# Interface edits in a nanobody against a Bacillus cereus group phage protein

The nanobody covered a surface of the target, a phage protein from the Bacillus cereus group, where β-strands lay beside an α-helix. The strands presented exposed backbone and several nonpolar side chains, while the helix carried a mixture of charged and nonpolar residues.

Target sequence: MERQMDLREVKKKINESRVSKLQVELFNWNGDEDESGFDLMVNLLDSDGDLIKDMVVIEYKQEEEKQAQAEAKKIHKKLSEHYTWMEVKYTETHE

Starting nanobody sequence: EVQLVESGGGLVQAGGSLRLSCVASGIDISDDLMAWYRQPPGNERDWVATIFDENTYYADSVKGRFTVSRDNAKNTLYLQMNSLEPEDTATYYCWDLDNGIWGQGTLVTVSS

Predicted structure:
Amino acid sequence: MERQMDLREVKKKINESRVSKLQVELFNWNGDEDESGFDLMVNLLDSDGDLIKDMVVIEYKQEEEKQAQAEAKKIHKKLSEHYTWMEVKYTETHE
Amino acid sequence: EVQLVESGGGLVQAGGSLRLSCVASGIDISDDLMAWYRQPPGNERDWVATIFDENTYYADSVKGRFTVSRDNAKNTLYLQMNSLEPEDTATYYCWDLDNGIWGQGTLVTVSS
Repeated sequence: MERQMDLREVKKKINESRVSKLQVELFNWNGDEDESGFDLMVNLLDSDGDLIKDMVVIEYKQEEEKQAQAEAKKIHKKLSEHYTWMEVKYTETHE
Repeated sequence: EVQLVESGGGLVQAGGSLRLSCVASGIDISDDLMAWYRQPPGNERDWVATIFDENTYYADSVKGRFTVSRDNAKNTLYLQMNSLEPEDTATYYCWDLDNGIWGQGTLVTVSS
């Protein structure tokens, strides 16, 4: 319980996955009202900014836009405060 | 060694329940964004549920039937799956965003 992970050990594990930047993306996909909504994504990027993996982490209905925006910004802030050694970007994308 | 290990999968009848576990070693998951994904046979990996901070989130297809939770004392993430349907058949994966690692998966098969 007293053991804390060394920051160098955490950074080493991330580098093994090649992840060096994060992006919180709120993606508004458009269709008919029944098929539109928002995907909150966390994109894992390498040191050149190229996409390693895009991960949907929360799905919202179109009417939940205000909640989706608030929660995406909260997640972005928390990740930015936690991972001070990485760039953590925020973007909103419309299809 | 840093790893996530899922367990609790198996064969279950439609309408049944299973509880999946994801035990983390070498890292503390208490403050991490943790998620469950599933990969049905022959399909892409789909998002299932997320726990971040004090909040939980669910895909529409599982809302009301599945519950994600975390036991920080045991460094373990759980997925309680109730009212299982054949469409829930998949390999279930635990994911830790902060550390960028996946578990190896646990197979859930729901028979009609």

All structures and outcomes described here were predicted by computer, and none was measured in an experiment. Residues are numbered sequentially along each chain, without an antibody numbering scheme.

In the starting model, binder Y37, W47 and T50 hydrogen-bonded to the strand backbone at target V56 and V57, while CDR2 and CDR3 reached the helix. Each mutant was made from, and compared with, the best design up to that point, called the reference.

## CDR3 and the end of the helix

The edit D98->T replaced a CDR3 aspartate that lay against target Y83 and hydrogen-bonded to it through both side chain and backbone. The mutant outperformed the starting design in silico and became the reference. T98 kept the backbone bond and rested against target H82. The pose shifted, and binder N99 gained a hydrogen bond to target H82 while binder V2 reached target E9 and K13, so the benefit may have come partly from repositioning.

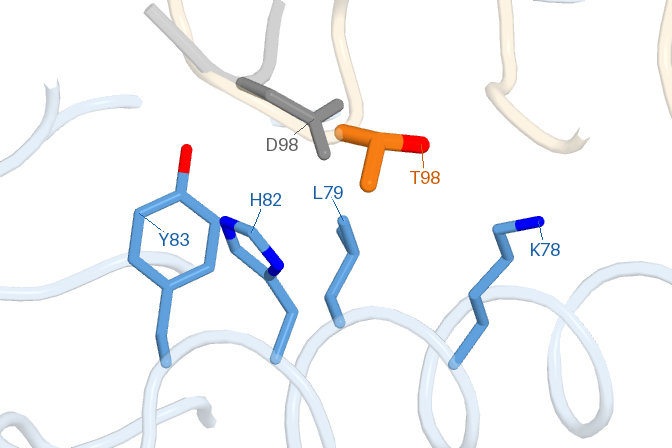
D98->T, with the old side chain in gray, the new one in orange and target K78, L79, H82 and Y83 in blue. These views use one predicted model apiece and draw its polar contacts as dashes; a bond that most other predictions lack is treated as absent in the text.

T98->M then put a longer, nonpolar side chain in place of the threonine touching target H82 and Y83. This mutant outperformed the reference in silico, and the edit was carried forward. M98 lay along target K78, L79 and H82, with its backbone bonded to H82 and Y83. Binder W95, L97 and W102 gained nonpolar contacts, although N99 lost its hydrogen bonds. Methionine probably covered helix surface that aspartate and threonine were too short to reach.

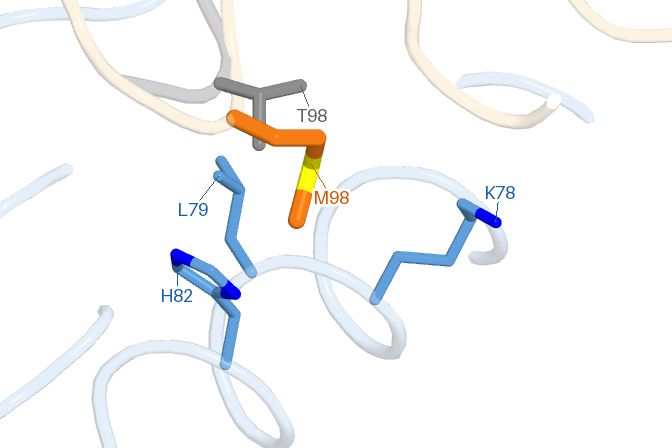
T98->M beside target K78, L79 and H82.

The neighbouring CDR3 leucine, which contacted target V42 and L79, was shortened by L97->V. The result was about level with the reference, so leucine stayed. V97 still met target V42 and touched V57 instead of L79, apparently an even exchange of nonpolar contacts.

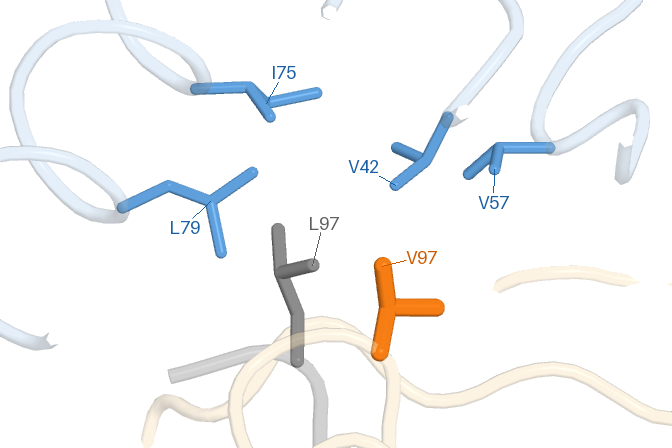
L97->V among target V42, V57, I75 and L79.

N99->D added a negative charge at a CDR3 position that now only grazed target H82 and Y83. In silico the mutant outperformed the reference and replaced it. D99 hydrogen-bonded to target H82, binder Y57 gained a bond to target Q67, and binder L97 reached target I75. A carboxylate may be a better acceptor for the histidine than the amide was, helping to seat the loop.

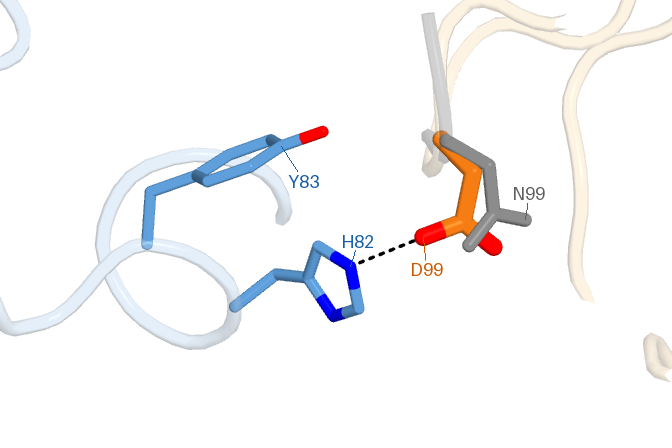
N99->D near target H82 and Y83.

## CDR2 and CDR1 along the helix

In CDR2, F52->H changed a phenyl ring lying over target K74, I75 and K78. The mutant underperformed in silico and was set aside. H52 hydrogen-bonded to target E71 and K78 but no longer touched I75, and binder N55 and Y57 lost their hydrogen bonds to the helix. The new polar contacts seemed not to repay those losses.

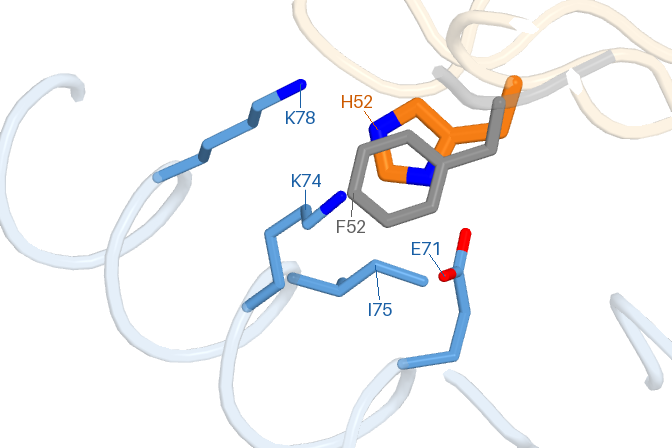
F52->H with target E71, K74, I75 and K78.

D53->N neutralized the CDR2 aspartate that formed a salt bridge with target K74. It underperformed the reference in the prediction, and aspartate was retained. N53 made no persistent contact with the target. Because the two side chains are nearly the same size, the charge was probably what mattered.

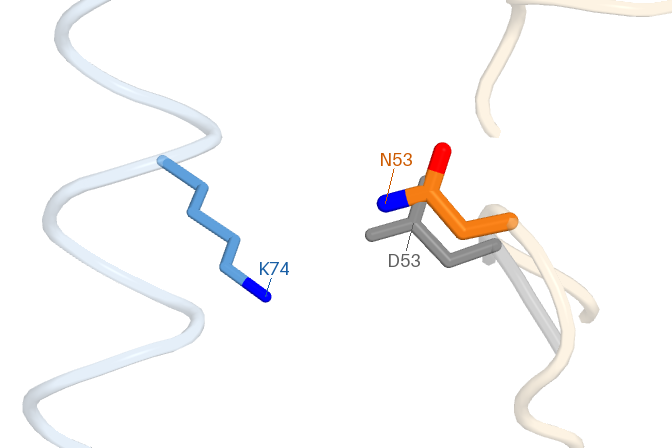
D53->N beside target K74.

The CDR1 edit D32->I made a nonpolar residue of an aspartate that had no stable contact with the target. This mutant underperformed by a wide margin in silico and was dropped. I32 only brushed target H82 and Y83, but the pose moved and the salt bridge of binder D53 switched from target K74 to K78. Local contacts did not explain so large a loss, which may reflect a change in loop shape.

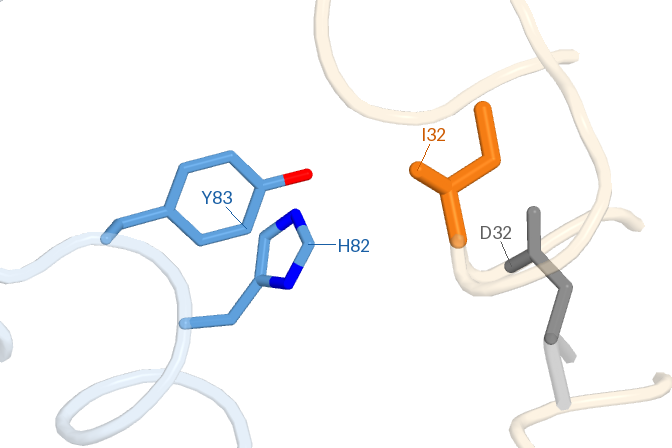
D32->I near target H82 and Y83.

## CDR3 between the strands and the helix

L97->Y introduced an aromatic ring where the binder's leucine nestled among target V42, I75 and L79. The mutant greatly underperformed in silico, leaving the reference unchanged. Y97 lay against strand residues V42, M55 and V57 of the target and made a backbone hydrogen bond to Y83. In the shifted pose, binder D53, N55 and Y57 each lost a polar contact with the helix. Since valine had been tolerated here, tyrosine was probably too bulky.

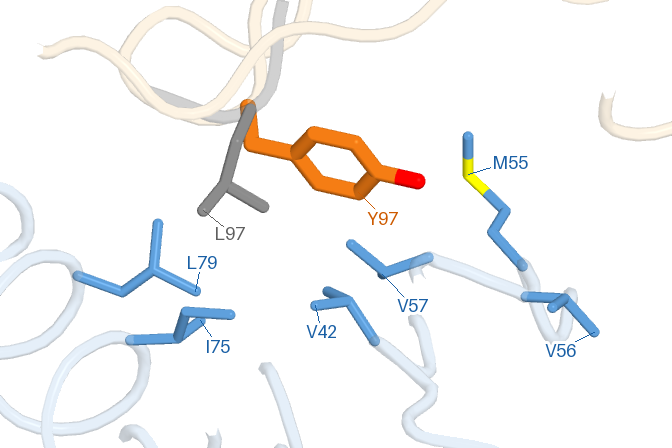
L97->Y among target V42, M55, V56, V57, I75 and L79.

D99->H replaced the CDR3 aspartate that hydrogen-bonded to target H82. Histidine underperformed aspartate in silico and was not kept. H99 made only glancing contact with target H82 and Y83, and binder L97 lost target I75 as the pose moved. Together with the asparagine result, this suggested a preference for a good acceptor facing target H82.

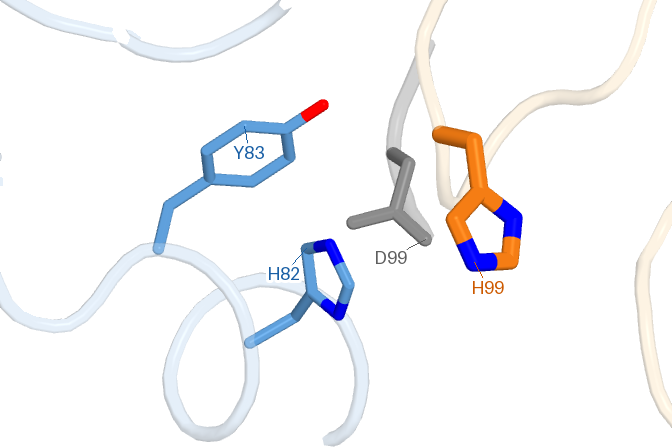
D99->H next to target H82 and Y83.

Further along CDR3, I101->Q made a polar residue of an isoleucine with no lasting target contact. The mutant performed about as well as the reference, which remained in place. Q101 skimmed target K53, and the nanobody adopted a different pose. The contacts did not explain why the two poses fared alike.

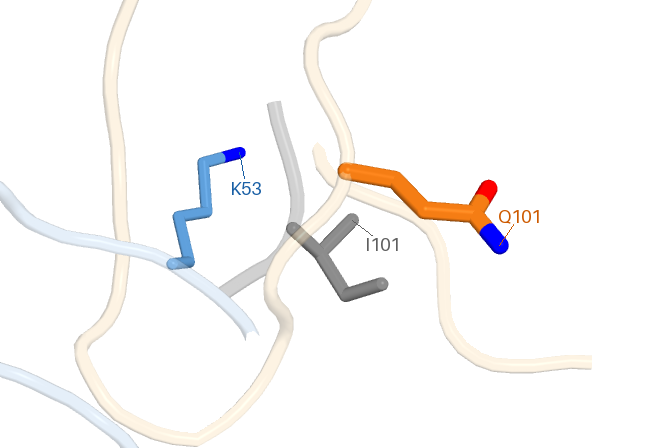
I101->Q near target K53, with the old binder laid onto the new pose.

W95->V removed the large CDR3 ring that covered target M55 and V57. In silico, the mutant underperformed, so tryptophan stayed. V95 held no steady contact, and in the shifted pose binder L97 left target I75 and L79 for M55 and V57. The tryptophan probably both covered the strand and kept the leucine directed toward the helix.

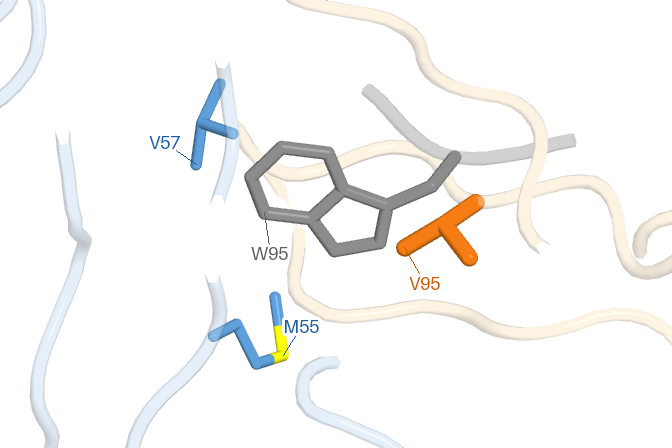
W95->V beside target M55 and V57.

## CDR1, CDR2 and the charged face of the helix

D31->I exchanged a CDR1 aspartate that lightly touched target K78 for isoleucine. The mutant underperformed the reference in silico and was discarded. I31 scarcely reached target H82, the pose shifted, and binder F52 and D53 both lost target K74 while gaining contacts further along the helix. The aspartate may have helped orient the nanobody toward the lysines, although its own contact was slight.

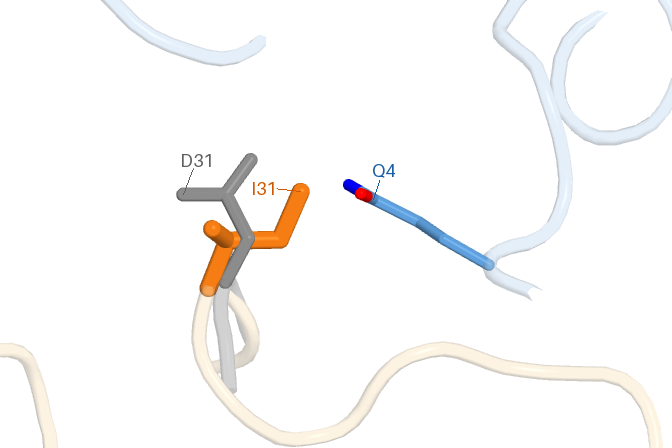
D31->I with target Q4, the old binder being laid onto the new pose.

Y57->R altered the CDR2 tyrosine that rested on target I58 and Y60 and hydrogen-bonded to Q67 and E71. Arginine underperformed heavily in silico and was not adopted. R57 nevertheless retained those partners and formed salt bridges with target E64 and E71, while binder N55 lost its bond to E71. The contacts did not account for the size of the drop, though a flexible, charged side chain may be costlier to bury than a rigid ring.

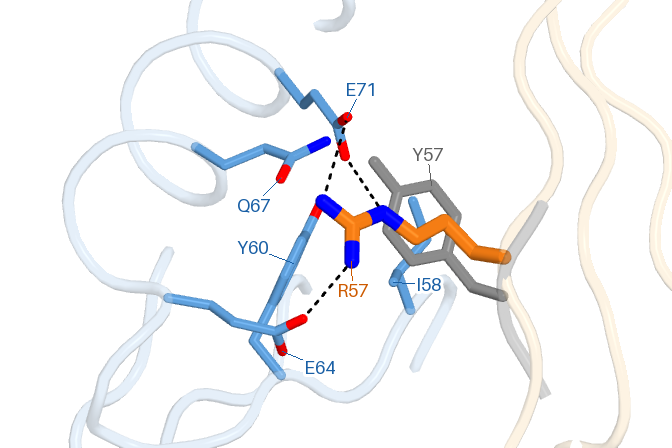
Y57->R with target I58, Y60, E64, Q67 and E71.

F52->V kept the CDR2 residue over target K74, I75 and K78 nonpolar but made it smaller. The reference far outperformed this mutant in silico and was retained. V52 touched only target E71, the pose moved, and binder L97 lost target I75. Nonpolar character alone seemed insufficient without the reach of a ring.

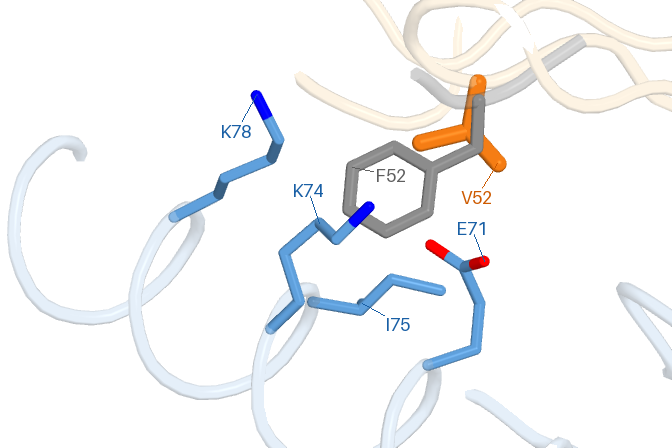
F52->V beside target E71, K74, I75 and K78.

In CDR1, L33->M replaced a leucine in contact with target V57 and I75. The computed outcome was essentially unchanged, and the edit was not carried forward. M33 met target V42 and V57 in a shifted pose, where binder F52 traded target K74 and I75 for L79 and binder D32 bonded to target Y83. Gains and losses appeared to cancel.

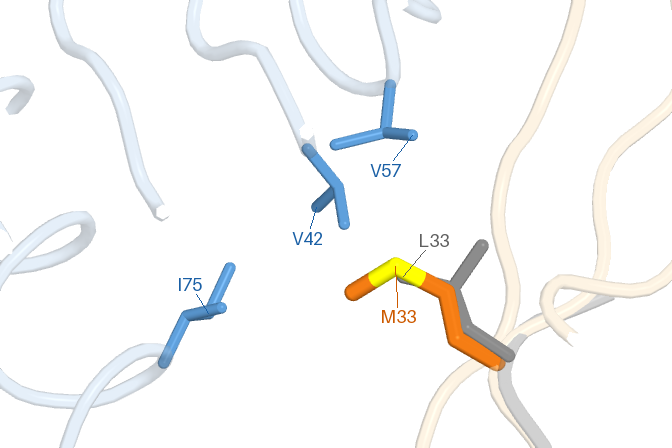
L33->M among target V42, V57 and I75, with the old binder superimposed on the new pose.

Y57->F removed the hydroxyl from the CDR2 tyrosine that bonded to target Q67 and E71. The mutant underperformed in silico, and tyrosine was kept. F57 still rested on target I58 and Y60, but the hydrogen bonds were gone and no other contact changed. This pointed to a contribution from the hydroxyl, while the larger loss with arginine suggested that the ring mattered too.

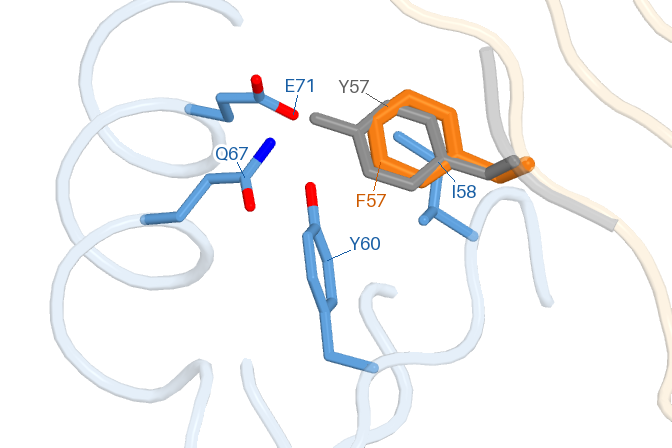
Y57->F with target I58, Y60, Q67 and E71.

N55->D placed a negative charge on the CDR2 residue that hydrogen-bonded to target E71. It underperformed in silico, and the reference stood. D55 formed salt bridges with target K74 and K78 instead, and binder F52 lost target K74 and I75 as the pose shifted. Repulsion from target E71 and attraction to the lysines may have drawn the loop out of position.

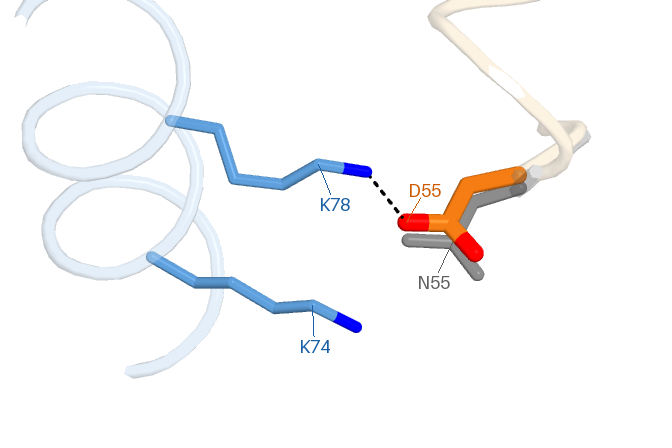
N55->D near target K74 and K78, with the old binder laid onto the new pose.

F52->N substituted a small amide for the CDR2 ring that spanned target K74, I75 and K78. This mutant underperformed severely in silico and was set aside. N52 hydrogen-bonded to target E71, the pose moved, and binder N55 and Y57 lost their bonds to target E71 and Q67, respectively. Histidine had cost less than either valine or asparagine, consistent with a need for a broad, flat side chain here.

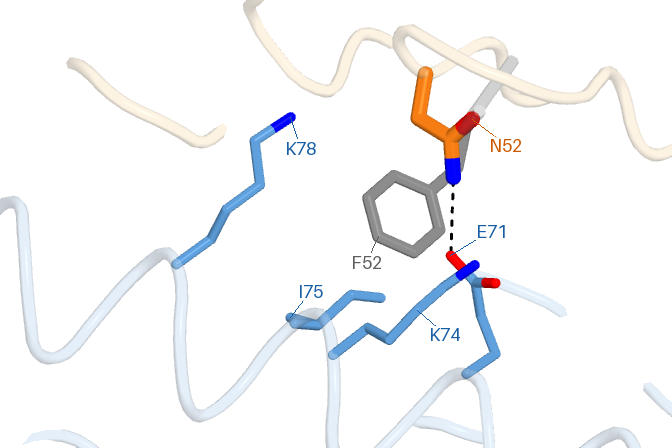
F52->N beside target E71, K74, I75 and K78.

## The interface as a whole

The best design combined M98, reached by way of threonine, with D99. It far outperformed the starting nanobody in silico, and its interface was predicted with confidence.

Final nanobody sequence: EVQLVESGGGLVQAGGSLRLSCVASGIDISDDLMAWYRQPPGNERDWVATIFDENTYYADSVKGRFTVSRDNAKNTLYLQMNSLEPEDTATYYCWDLMDGIWGQGTLVTVSS

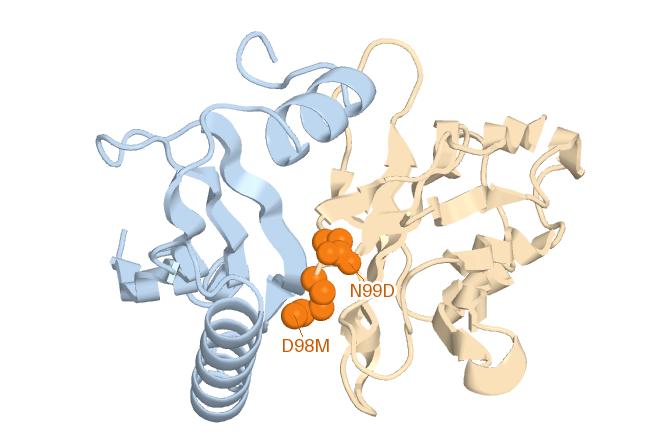
The final complex, with the target in pale blue, the binder in pale orange and the side chains changed by D98->M and N99->D as orange spheres.

The predictions favored a binder that engaged the strands and the helix together. On the strand side, binder Y37, W47 and T50 bonded to the target backbone, W102 touched target M55, and D60 paired with target K61, although none of these was varied. A large side chain at binder position 95 was preferred over target M55 and V57, and medium-sized nonpolar residues suited positions 33 and 97.

At the end of the helix, the models favored a long nonpolar side chain at binder position 98 and an aspartate at 99 facing target H82. In CDR2 they favored phenylalanine at 52 over target I75 and the flanking lysines, an acid at 53 for target K74, a neutral amide at 55 for target E71, and tyrosine at 57 for both its ring and its hydroxyl.

The predictions argued against shrinking binder positions 52 or 95, placing a bulky ring at 97, or exchanging the CDR1 aspartates at 31 and 32 for isoleucine. They also disfavored new hydrogen bonds or salt bridges in CDR2 that came at the expense of its existing contacts with the helix.